Scientist: A tryptophan in a target loop meets two helices of this 92-residue minibinder. The target is a Peptidase M15C domain-containing protein.

Target sequence: MTTESPKFRLSKRSETMLDGVLPKLAEVVRLAIKLTEVDFGVTAGRRTPEEQHRLYGQGRTESECRVKGVNSEYAQPNKAKVTWTLDSKHVSGRAVDLVPYVGKELKWDNDGKLGLWPKIAEAMKSASDELKVSIIWGGDWKVTLDRPHFELVEVVKPDRYLVQ

Starting binder: SKLDKMFENLENGDSSAADELFGSDSEAKEIFEDMAERLKENPSPKVKRAFRKAKRELMKEVKAGGSFDYDSPKDVAQANKGFAKLFLKALQ

The predicted pose of the binder on its target:
Amino acid sequence: MTTESPKFRLSKRSETMLDGVLPKLAEVVRLAIKLTEVDFGVTAGRRTPEEQHRLYGQGRTESECRVKGVNSEYAQPNKAKVTWTLDSKHVSGRAVDLVPYVGKELKWDNDGKLGLWPKIAEAMKSASDELKVSIIWGGDWKVTLDRPHFELVEVVKPDRYLVQ
Amino acid sequence: SKLDKMFENLENGDSSAADELFGSDSEAKEIFEDMAERLKENPSPKVKRAFRKAKRELMKEVKAGGSFDYDSPKDVAQANKGFAKLFLKALQ
């Protein structure tokens, strides 16, 4: 694959993290890295159902796992709970986490004070507009914002409902 | 309000409002239902303190933003997800 003279390129690790992400979202990310003023890495892409089931078992009993169709051997009732759901958008390939790269290191900018996250979001939104793939940025959330997080907009019902 | 209903139901371990609050958003409903179940079954003082701490932290954000709509399904779903994260953190 040849890119025009982009300032940044996705690392091999980032490309691997995009395997299993829905193609439309992965395309937005691959365009965004060419547009961005701030380099970034893909730190999370698709989580397998098996990985999510193992996380779900933490802090839960065998019975709780069984009710949800999770292998009861994953139950670890004495550990801290780490997730409330099996239905994460990362599991369905509808979400990615992108983190700024400054020099050779990921820069998490936890307070947002360095202003790195909006520059990545700008690139993602520009790519989203160009490719006509609607996304939501977790940094735009009104509460408990999640600056690394991007997800696909849910598919709306067929337009047959609009004629009524 | 719908936000008030969300917290009242959670505090009582009640998930019966899930369809009303979140409609077809399956992720939001599962998060809500699992949290309610955790609060229904033997909530220790530690779990109750974690719930109250997470609620205080979420409500600080809700009030600071000034634009949060307590009856908007989209805003309440964001609050549900945000609360879930804060609750996990408070639980350890």

How should I read the comparisons?

Colleague: All structures and binding effects here are computed, not measured. Each candidate makes a substitution in the incumbent, the best binder so far, and is compared with it.

Scientist: What about Lys81Leu, in binder helix 5?

Colleague: That lysine has no consistent target contact at the start. The candidate is a poorer predicted binder. It has no reliable placement on the target, so contacts cannot explain the drop.

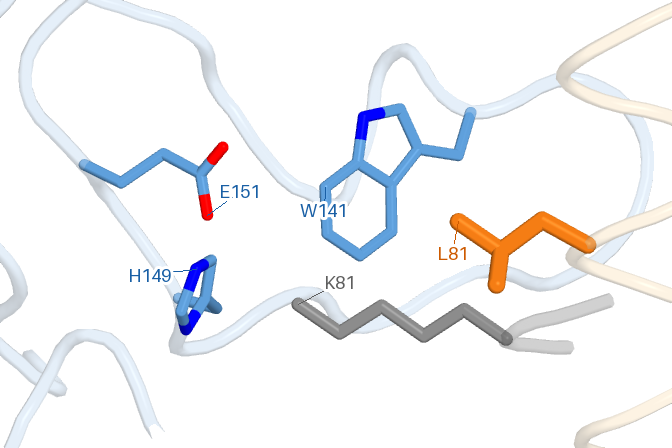
Lys81Leu is shown with the old side chain gray, the new one orange, and target Trp141, His149 and Glu151 blue. Dashes in these pictures mark polar contacts in a single prediction; only those that persist from model to model count as bonds in the text.

Scientist: And Gly65Ser, in helix 4?

Colleague: The glycine has no regular partner on the target. Serine scores above it and is carried forward. It only grazes target Lys142, but elsewhere binder Asp25 and Glu27 gain contacts with target Lys89, so the benefit may be indirect.

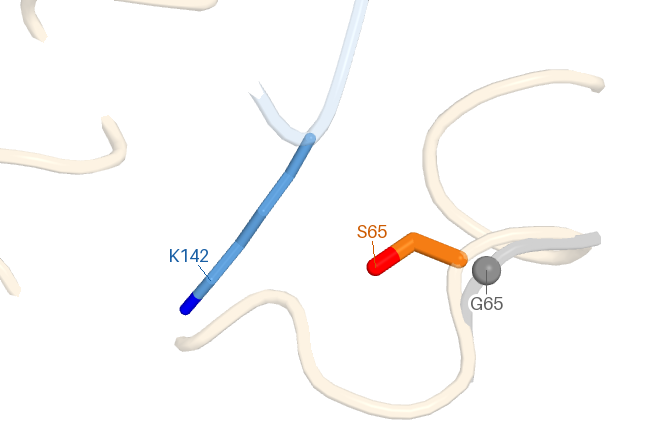
Gly65Ser is shown with target Lys142.

Scientist: How does Ala84Tyr fare in helix 5?

Colleague: The binder's alanine hydrogen-bonds through its backbone to that loop tryptophan, target Trp84. This candidate scores far below the incumbent. No dependable bound arrangement emerges; perhaps the ring is too large for the space.

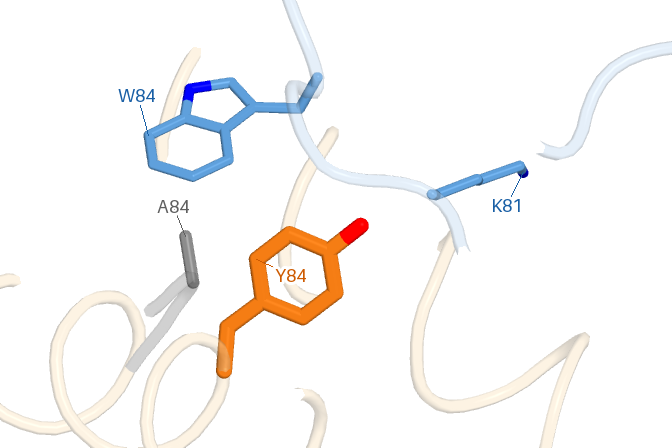
Ala84Tyr is shown with target Lys81 and Trp84.

Scientist: What does Arg38Asp do in helix 3?

Colleague: The arginine rests against target Trp84. Reversing the charge gives a better predicted binder, which becomes the incumbent. Aspartate keeps that contact and forms a salt bridge with target Lys81, though it lies near the like-charged target Glu64. Removing a positive charge beside the lysine probably helps. Meanwhile, the contacts that binder Asp25 and Glu27 had gained disappear.

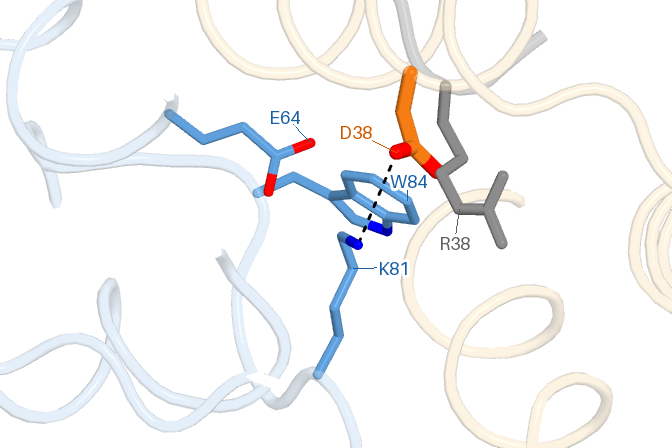
Arg38Asp is shown with target Glu64, Lys81 and Trp84.

Scientist: What happens with Ala84Met?

Colleague: The alanine still has its backbone bond to target Trp84. Methionine makes a much poorer predicted binder. It lies against the tryptophan, but the backbone bond is gone, as is a salt bridge from binder Asp34 to target Arg60. The extra bulk likely prevents a close approach.

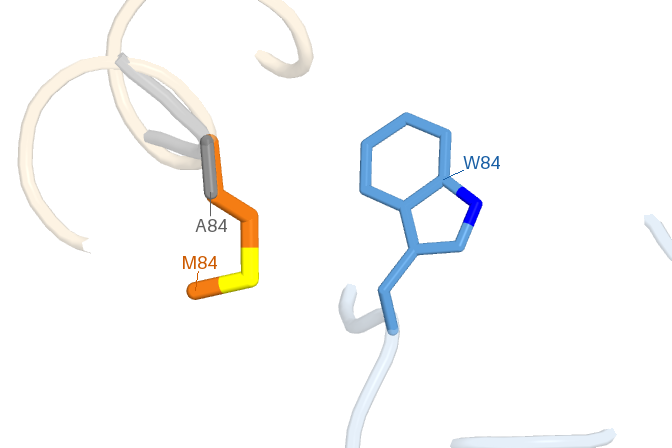
Ala84Met is shown with target Trp84.

Scientist: And Glu61Arg, in helix 4?

Colleague: The glutamate touches target Val143 and Thr144 and hydrogen-bonds to the threonine's backbone. Arginine scores below it. Of those contacts, only the valine remains. A carboxylate can accept a hydrogen bond from a backbone amide and an arginine side chain cannot, which may explain the loss.

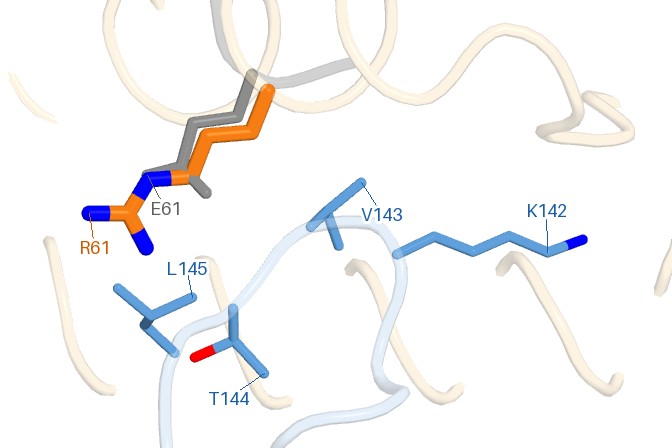
Glu61Arg is shown with target Lys142, Val143, Thr144 and Leu145.

Scientist: How about Glu27Lys, in helix 3?

Colleague: This glutamate just brushes target Asp87, Ser88 and Lys89. The result is a poorer predicted binder, even though the new lysine forms a salt bridge with target Asp87 and bonds to its backbone. The contacts do not account for that outcome.

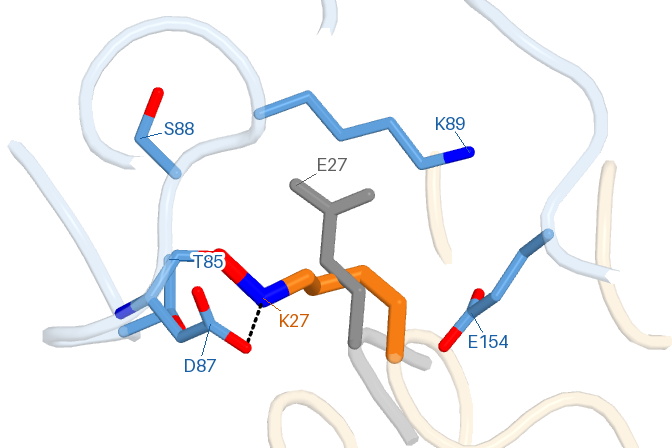
Glu27Lys is shown with target Thr85, Asp87, Ser88 and Lys89.

Scientist: Where does Asp38Tyr land?

Colleague: The aspartate pairs with target Lys81, touches target Trp84 and sits near target Glu64. Tyrosine scores above the incumbent and is kept. It lies against both the lysine and the tryptophan. A neutral ring plausibly suits a spot flanked by opposite charges, offering a broad surface without the repulsion that arginine or aspartate would meet.

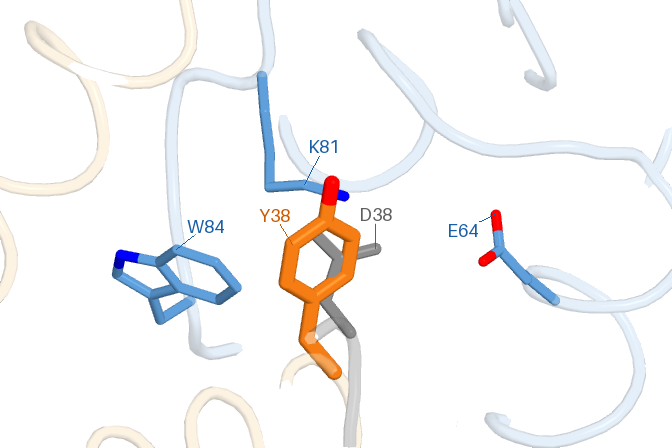
Asp38Tyr is shown with target Glu64, Lys81 and Trp84.

Scientist: And Ala84Gly?

Colleague: Alanine's contact is again the backbone bond to target Trp84. The two versions score about level, so alanine stays. Glycine preserves the bond, suggesting that the backbone does the work here and the side chain mainly needs to be small.

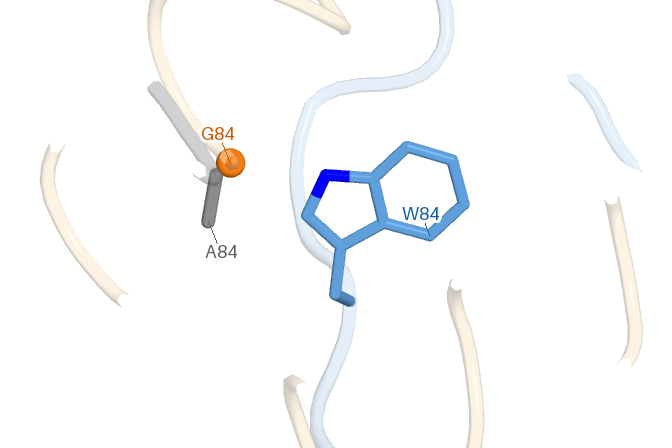
Ala84Gly is shown with target Trp84.

Scientist: What comes of Asp34Leu, in helix 3?

Colleague: The aspartate hydrogen-bonds to target Tyr56, forms a salt bridge with target Arg60, and nestles against that tyrosine and target Trp84. With leucine, the design scores far below the incumbent. The new side chain only skims target Tyr56, Lys68, Trp84 and Thr85. Although similarly branched, it can supply neither polar interaction, which is the likely cause.

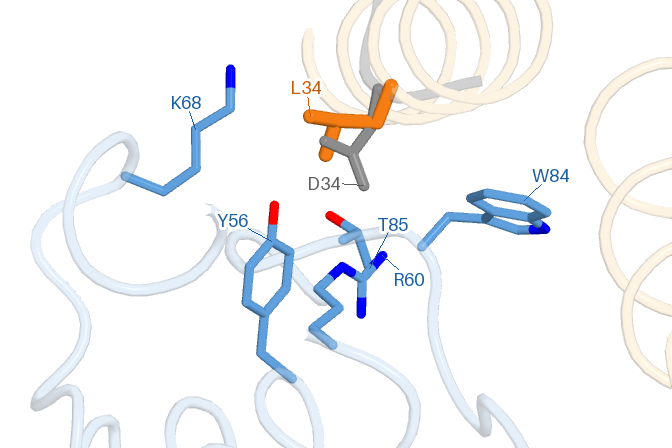
Asp34Leu is shown with target Tyr56, Arg60, Lys68, Trp84 and Thr85.

Scientist: What about Glu30Asn, on the same helix?

Colleague: The glutamate pairs with target Lys68 and hydrogen-bonds to target Thr85 and the backbone of target Leu86 and Asp87, close to that aspartate's negative charge. Predicted binding is essentially unchanged, and the incumbent stands. Asparagine makes just a hydrogen bond to target Asp87. Relief from repulsion may offset the lost contacts.

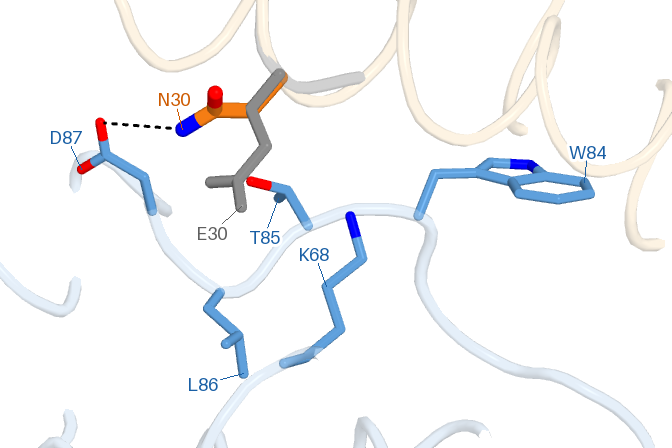
Glu30Asn is shown with target Lys68, Thr85, Leu86 and Asp87.

Scientist: How does Glu61Ser compare?

Colleague: Here the glutamate touches target Val143 and hydrogen-bonds to target Thr144 at both backbone and side chain. Serine yields a poorer predicted binder. Like arginine, it keeps only the valine contact, presumably because it is too short to reach the threonine.

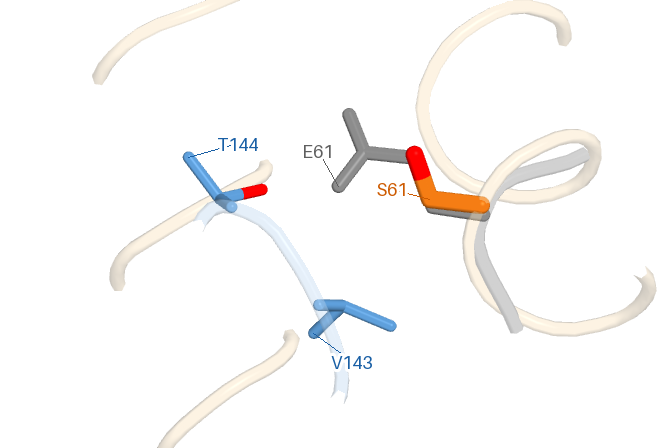
Glu61Ser is shown with target Val143 and Thr144.

Scientist: And Glu30Asp?

Colleague: As before, the glutamate links target Lys68 with the target loop from Thr85 to Asp87. Aspartate scores above it and joins the incumbent. It retains the salt bridge and the bonds to target Thr85 and Leu86, and touches target Asp87 without the close approach of like charges. The shorter reach seems to fit this loop better.

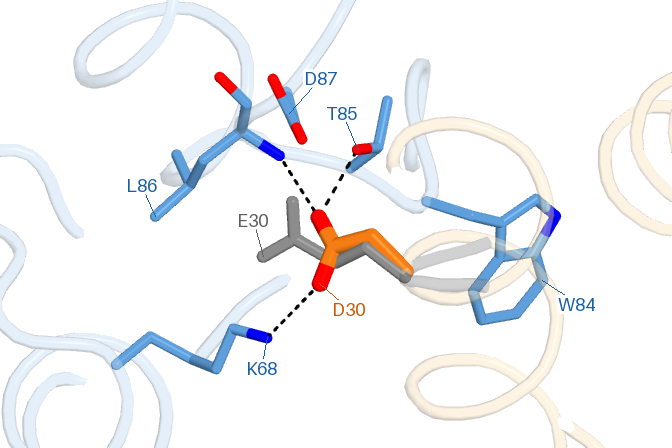
Glu30Asp is shown with target Lys68, Thr85, Leu86 and Asp87.

Scientist: What is the effect of Leu86Phe, in helix 5?

Colleague: The binder's leucine makes only glancing contact with target Thr144. The candidate roughly ties, so leucine remains. Phenylalanine sits more fully against the threonine, but binder Glu61 loses a hydrogen bond to it and binder Lys85 loses contact with it. These changes may cancel.

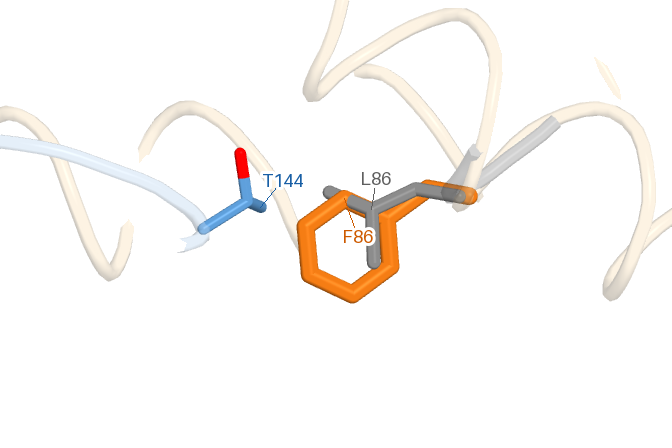
Leu86Phe is shown with target Thr144.

Scientist: How about Asp30Ser?

Colleague: The aspartate has its salt bridge to target Lys68 and its bonds to target Thr85 and Leu86. Serine scores about the same and is not adopted. It still bonds to target Thr85 and touches target Asp87, so the salt bridge appears dispensable. A short side chain that bonds to the threonine may be what counts: glutamate is longer, and asparagine misses that bond.

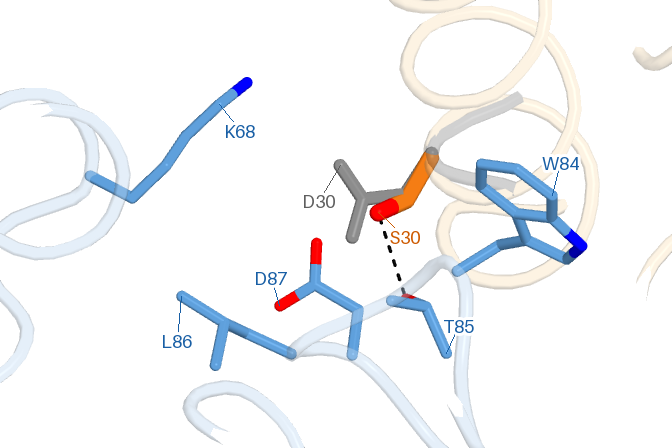
Asp30Ser is shown with target Lys68, Thr85, Leu86 and Asp87.

Scientist: And Asn80Val, in helix 5?

Colleague: The asparagine makes no lasting contact with the target. This candidate scores below the incumbent. Valine makes none either, but binder Asp25 and Glu27 lose contacts with target Lys89. Any effect is probably indirect, perhaps because valine's branching near the backbone sits awkwardly in a helix.

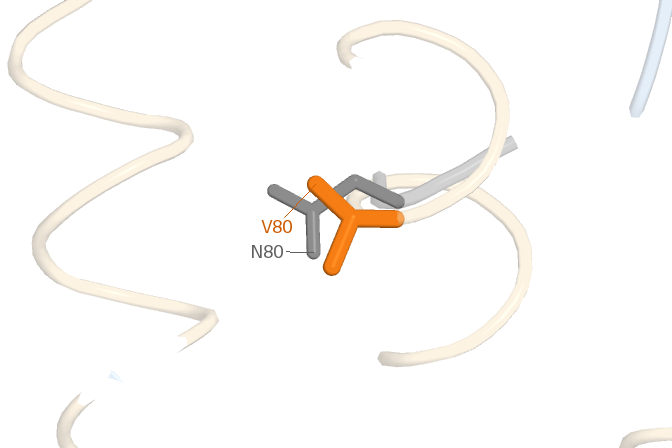
Asn80Val is shown with no target residue near enough to draw.

Scientist: Which design ranks highest overall?

Colleague: The one carrying Glu30Asp+Arg38Tyr+Gly65Ser relative to the start. It is a far better predicted binder than the starting design, and its interface is modelled with confidence.

Its sequence: SKLDKMFENLENGDSSAADELFGSDSEAKDIFEDMAEYLKENPSPKVKRAFRKAKRELMKEVKASGSFDYDSPKDVAQANKGFAKLFLKALQ

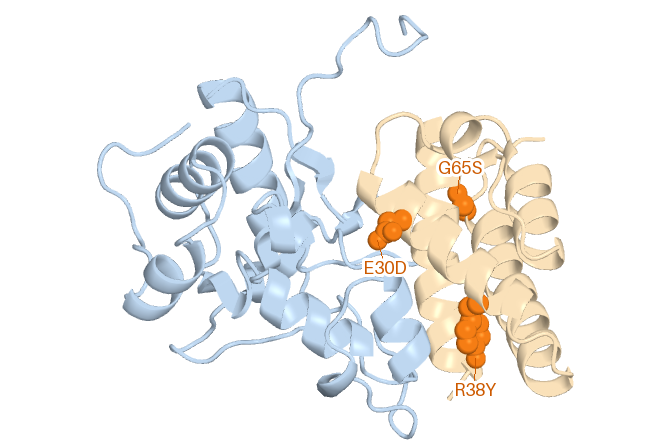
The whole final complex is shown with the target pale blue, the binder pale orange, and side chains that differ from the start as orange spheres.

Scientist: So what does this target want from a binder?

Colleague: The predictions favor surrounding target Trp84, which binder Ile31, Met35, Tyr38, Phe87, Leu88 and Leu91 all touch in the model. At binder position 38, tyrosine is preferred to either charged residue tried. Binder position 84 should stay as small as alanine or glycine, preserving its backbone bond.

Around that core, they favor polar binder residues: aspartate at 34 for target Tyr56 and Arg60, a short hydrogen-bonding aspartate or serine at 30 for target Thr85, and glutamate at 61 for target Thr144. Serine at 65 is also favored, despite little direct contact.

Above all, the predictions argue against bulk at binder position 84 and leucine in place of binder Asp34. They also disfavor arginine or serine at 61, lysine at 27, valine at 80 and leucine at 81, so even a binder position with little target contact is not necessarily free to change.